Substitutions in a nanobody directed at DenA endonuclease II

The target, DenA endonuclease II: MESKVYRMSLDKCGRIDRSFIKCGELRNCVYCIEIDGVIVYVGKAKDMWKRLDTYRNSKYWREANPSNILKTARLEMAIKKRKRVNLIVTTHDEETYHDYEINMIRKINPEWNKQHYDKANKKPENTLQPIDEAV

The starting nanobody: QVQLQESGGGLVQPGGSLRLSCAASGFTISIASMSWVRQAPGEGREWVSSIIVAFGSTYYADSVKGRFTIARDNVKNTLYLLMDSLKSDDTAVYYCARGYPFDLPGASWGQGTQVTVSS

In silico complex, binder last:
Amino acid sequence: MESKVYRMSLDKCGRIDRSFIKCGELRNCVYCIEIDGVIVYVGKAKDMWKRLDTYRNSKYWREANPSNILKTARLEMAIKKRKRVNLIVTTHDEETYHDYEINMIRKINPEWNKQHYDKANKKPENTLQPIDEAV
Amino acid sequence: QVQLQESGGGLVQPGGSLRLSCAASGFTISIASMSWVRQAPGEGREWVSSIIVAFGSTYYADSVKGRFTIARDNVKNTLYLLMDSLKSDDTAVYYCARGYPFDLPGASWGQGTQVTVSS
């Protein structure tokens, strides 16, 4: 299995640039956000180009998922502070990529995935702690 | 604080082998991406190999493919470079870094370890 690594940047409008891929190019993906060489988040996407749109537009939607808004703000701030923000992408079969993501979250225990937000408890626990300054 | 310490270099004859080590502290390599780079006398730094430790994904420059192996020991928090079939062109100071070649200007570096391949 080969991983593709992309440097994340902002476009001239200040949104996450997704011009490095096209819609349909990377499908059934598990991806990692890496800041200064350390993985901070693992996610999945049926289409990586469409998933990046969530990171481009989520802060403009009134009913947007708060987790996506926070991740977008963290990404934008890290890039603005000139941290090395990279996206690591692997492609999988449609039937397997969900399980691969779960296994990678368990293995890595990434800081941004420590969201143990119970829907009955609307208050997120420490999984949304800012990583706005590398230590 | 992030610290990287390379060791294991030395003088070796062509065709010989060495194992370099990079002891890391201040972060956990098991969730990091790590690289080896080298700098020959009078030249710029050249990327050698990288590993995305969480995935076990390894990458090599064409000049070392099939001869060098990047490895790690997560318990010891240590990165390795196993070098076989060494050539005179491999003579350089070898550094480890957290990150990838395109991020090298901002990477944390060790002090380096000298490898000399000479008949």

The site spans target strands bearing V5, R7, E34, V38, I39, N86 and I88, loops bearing S3, D36, G37 and R84, and a helical surface around M104 and I108. All three binding loops of the nanobody, CDR1 to CDR3, reach it. Numbering is sequential along each chain, not by an antibody scheme, and substituted positions always belong to the binder. All structures and binding outcomes here are computed predictions, and none has been measured.

1. The first design changes S to Y at position 33 and G to W at position 106. Binder S33 hydrogen-bonds to target E34 and, backbone to backbone, to G37, while binder G106 grazes target R84. Predicted binding is much weaker. No reliable pose emerges, and either bulky ring may crowd the interface.

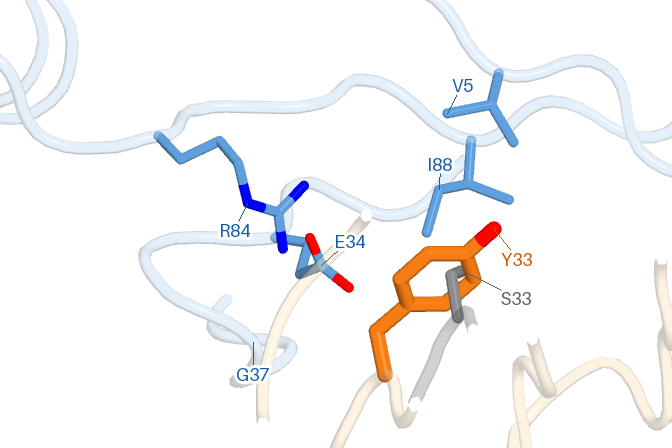
S to Y at position 33 near target E34 and G37, with the old side chain gray, the new one orange and target residues blue. Each close-up shows one of several predicted models, with close polar atoms joined by dashes; a bond that most other predictions lack is treated as absent in the text.

2. Next, I to T at position 31 accompanies R to L at position 98. Binder I31 rests on target V38 and I108; binder R98 lies against target G37 and V38 and hydrogen-bonds to D36 and R84. The pair weakens predicted binding. The new contacts are uncertain, and this design alone cannot separate the two substitutions.

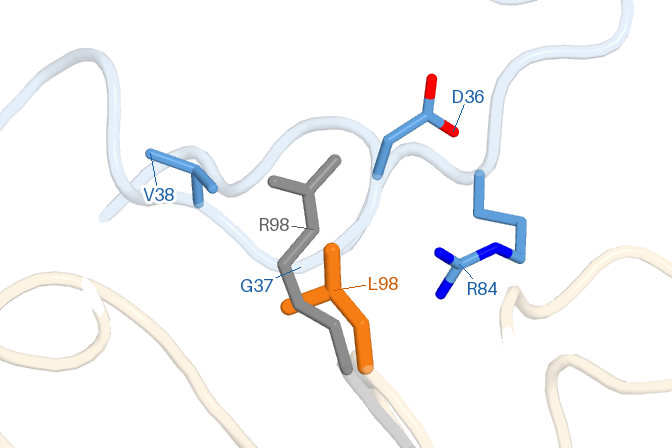
R to L at position 98, with target D36, G37, V38 and R84.

3. R to L at position 98 is now made alone, replacing an arginine that bonds to the backbone of target D36 but sits near the positive target R84. Predicted binding is stronger, and this becomes the working design. Leucine keeps the G37 contact and the backbone hydrogen bond to R84, so relief of charge repulsion is a likely cause. The previous loss therefore points to threonine at position 31.

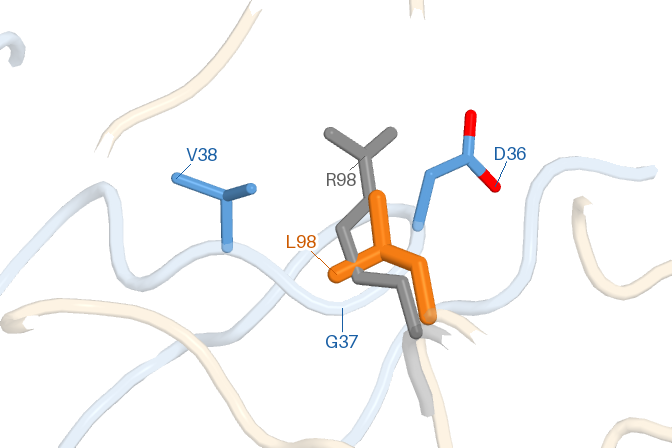
R to L at position 98, with target D36, G37 and V38.

4. S to R at position 30 alters a CDR1 residue with no lasting target contact. Predicted binding is essentially unchanged, and serine stays. The arginine gains a hydrogen bond to the backbone of target K107, perhaps worth too little to offset restraining a flexible side chain.

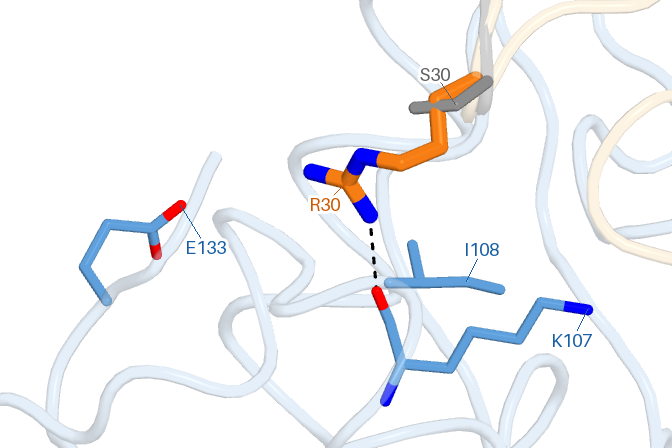
S to R at position 30, with target K107, I108 and E133.

5. A to S at position 54 adds a hydroxyl in CDR2, where alanine touches target I108 and makes a backbone hydrogen bond to K107. Binding is predicted to be far weaker. The binder cannot be placed with confidence, possibly because a polar group is costly to bury against isoleucine.

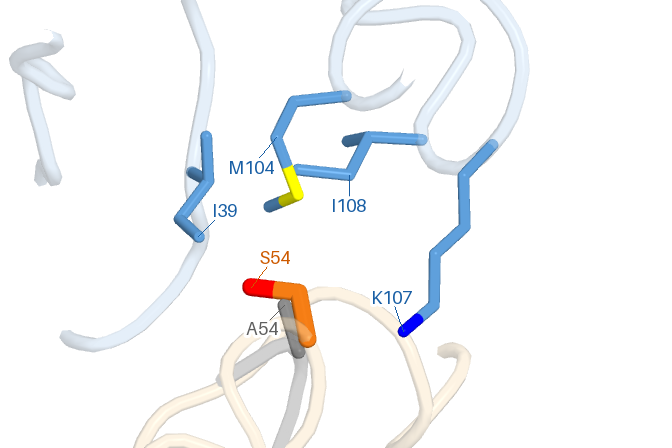
A to S at position 54, with target M104, K107 and I108.

6. This design combines I to L at position 31 with A to F at position 54, replacing two residues that both lean on target I108. Much weaker binding is predicted. No dependable contacts result; both replacements are hydrophobic, which suggests a problem of shape or size at one position or both.

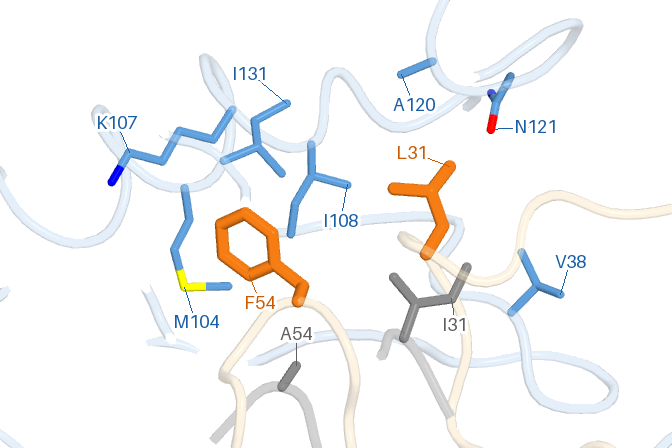
I to L at position 31 and A to F at position 54, with target V38, M104 and I108.

7. S to D at position 33 replaces the serine bonded to target E34 and G37. Predicted binding weakens sharply. The pose is unresolved, but a carboxylate would probably repel E34, to which serine can donate a hydrogen bond.

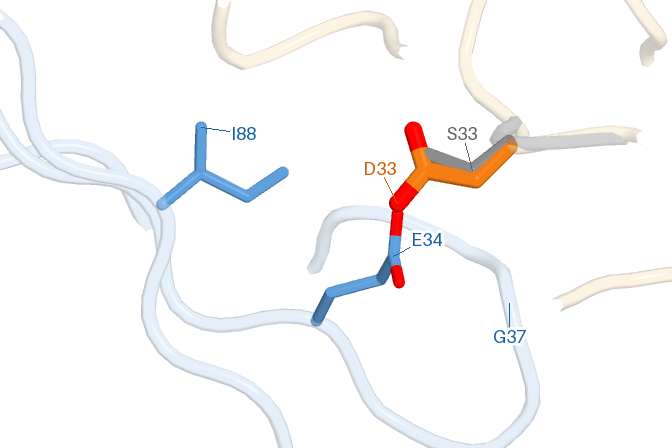
S to D at position 33, overlaid on the earlier design's pose, with target E34, G37 and I88.

8. S to P at position 33 is paired with Y to T at position 100. Both old residues hydrogen-bond to target E34, and the tyrosine also contacts target V5 and N86. The outcome is far weaker predicted binding, with no settled pose. Proline lacks the amide hydrogen that pairing with target G37 may need, and threonine lacks the ring, so either could be responsible.

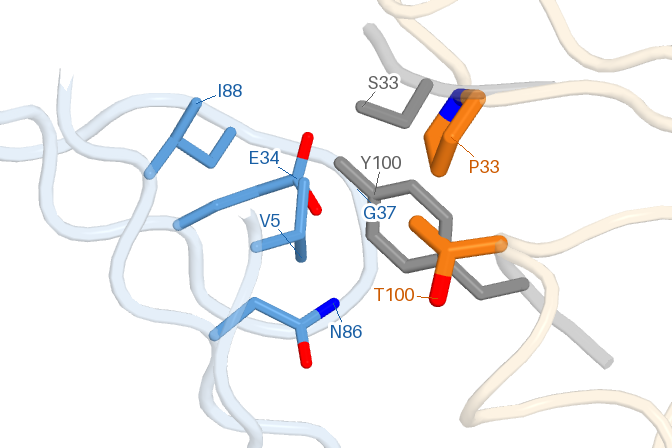
Y to T at position 100 and S to P at position 33, with target V5, E34, G37 and N86.

9. L to Y at position 98 exchanges the leucine lying on target G37 for an aromatic residue. Modelled binding is much weaker. The new contacts cannot be assigned, though the ring may be too large to sit against this target loop.

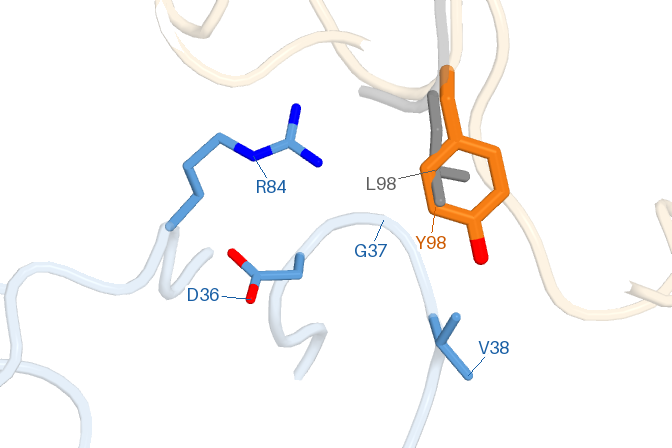
L to Y at position 98, with target D36, G37, V38 and R84.

10. I to V at position 31 comes with Y to N at position 100. The isoleucine covers target V38 and I108, and the tyrosine meets target V5, E34 and N86. Predicted binding becomes far weaker. The arrangement is uncertain, but both substitutions remove nonpolar surface, which may loosen the packing.

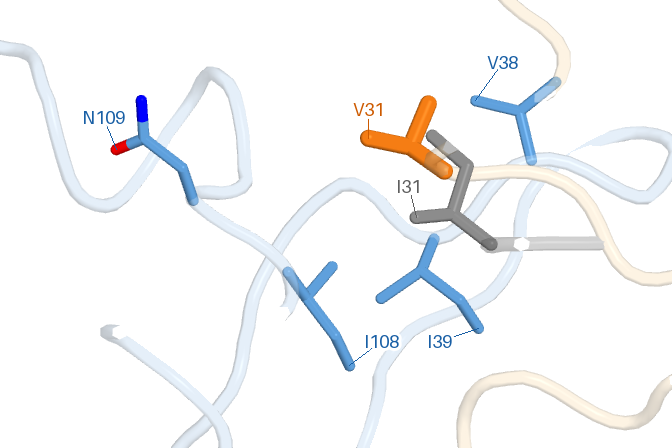
I to V at position 31, with target V38, I39 and I108.

11. Here L to I at position 98 joins G to D at position 106, where the old residues respectively touch target G37 and brush target R84. The prediction is for weaker binding. Without a trustworthy pose, there is no evidence that aspartate pairs with R84; altered branching or lost glycine flexibility could explain the decline.

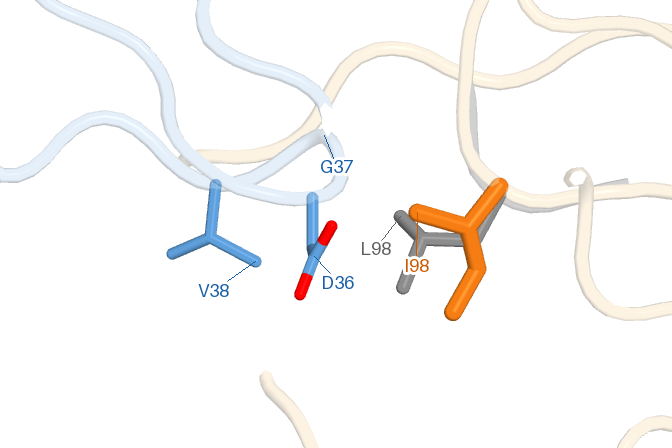
L to I at position 98, with target D36, G37 and V38.

12. D to E at position 103 is combined with A to Q at position 107. Binder D103 forms salt bridges with target R7 and R84 and a hydrogen bond with N86, while binder A107 only skims target R84. Computed binding is much weaker, and the placement is unreliable. Since charge is conserved, the extra length of either side chain may be at fault.

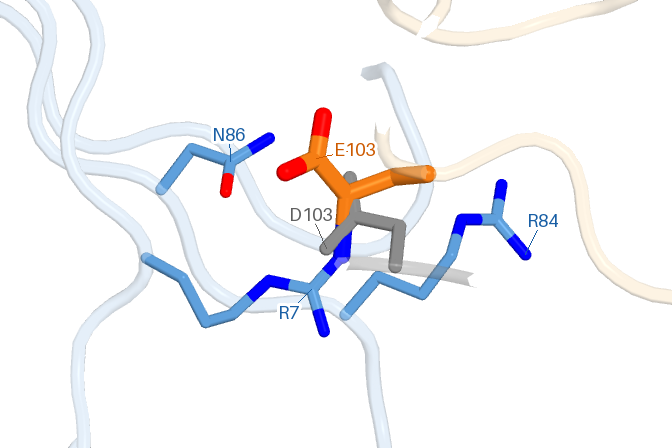
D to E at position 103, with target R7, R84 and N86.

13. I to Y at position 31 and I to V at position 52 alter the contacts with target V38 and I108 and with target I88, respectively. The design is predicted to bind far more weakly. No clear pose is found; crowding by tyrosine and a gap left by valine are both plausible.

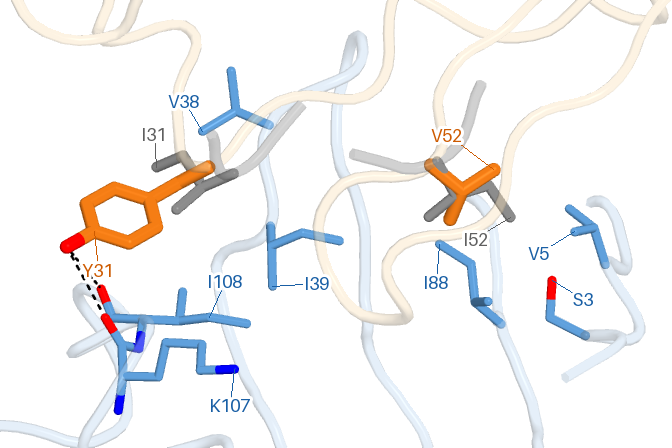
I to Y at position 31 and I to V at position 52, with target V38, I88 and I108.

14. Y to F at position 100 is made with P to K at position 101. The tyrosine touches target V5, E34 and N86 and hydrogen-bonds to E34, whereas the proline has no stable target partner. Predicted binding is much stronger, and both substitutions enter the working design. Binder F100 retains only the V5 contact, K101 makes no steady contact, and binder F102 newly reaches target Y6. These contacts do not readily explain so large a gain. CDR3 may settle differently, but neither substitution can be credited alone.

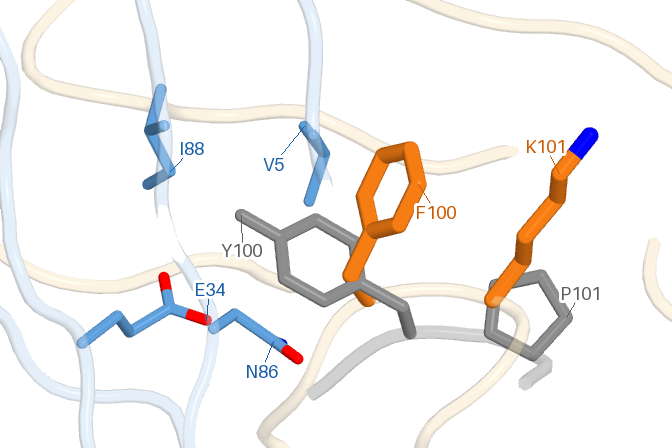
Y to F at position 100 and P to K at position 101, with target V5, E34 and N86.

15. L to R at position 98 restores the starting residue in place of the leucine on target G37. Predicted binding is weaker. Arginine recovers its contacts with target D36 and V38, but binder D103 loses its salt bridge to target R84, consistent with a positive charge here disturbing that arginine.

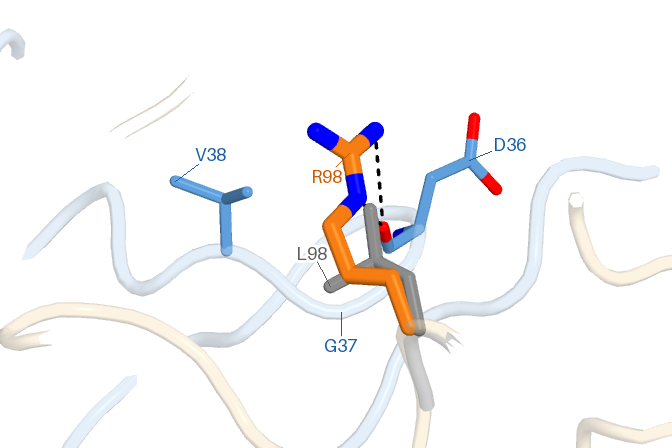
L to R at position 98, with target D36, G37 and V38.

16. G to P at position 99 replaces a glycine in light contact with target G37 and R84. Far weaker binding is predicted. No pose is well supported, and proline may forbid a backbone conformation that CDR3 needs.

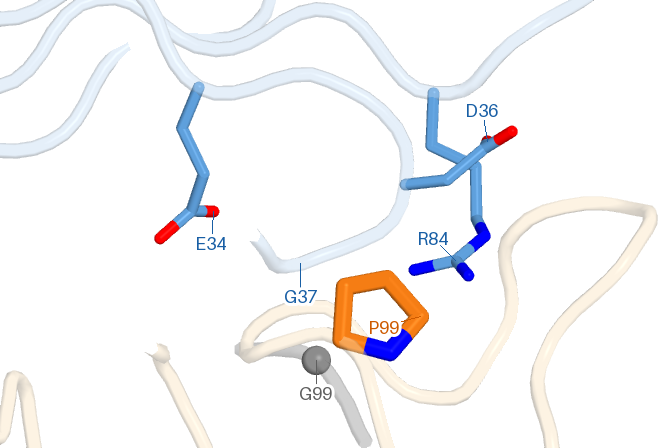
G to P at position 99, overlaid on the earlier design's pose, with target E34, G37 and R84.

The best design carries R to L at position 98, Y to F at position 100 and P to K at position 101. Its predicted binding is much stronger than that of the starting nanobody, and its interface is modelled with moderate confidence.

Its sequence: QVQLQESGGGLVQPGGSLRLSCAASGFTISIASMSWVRQAPGEGREWVSSIIVAFGSTYYADSVKGRFTIARDNVKNTLYLLMDSLKSDDTAVYYCALGFKFDLPGASWGQGTQVTVSS

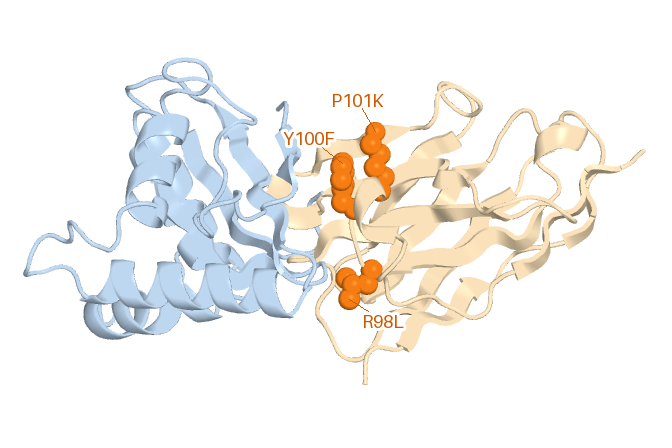
The whole final complex, with the target pale blue, the binder pale orange and side chains that differ from the start as orange spheres.

Against this target, the predictions favor closely fitted hydrophobic side chains around a few polar anchors. In CDR1, they favor I31 against target V38 and I108, and a small hydrogen-bonding S33 beside target E34, with their backbones paired to target I39 and G37. In CDR2, a small nonpolar A54 suits target I108. Binder I52 covers target I88, binder F55 spans target C32, I88, T90, Y100 and M104, and binder S57 and Y59 bond to target S3, although none of these four is varied alone.

In CDR3, the predictions favor an uncharged leucine at position 98 against target G37, and F100 together with K101. Binder F100 and F102 present aromatic rings to the target strand from V5 to R7, while the acidic binder D103 bridges target R7 and R84. The predictions disfavor aspartate at position 33, serine at 54, arginine or tyrosine at 98, proline at 99 and, by inference, threonine at 31. Other replacements at positions 31, 33, 52, 54, 98, 100, 103, 106 and 107 weaken predicted binding in pairs, so they call for caution although their individual effects remain unknown.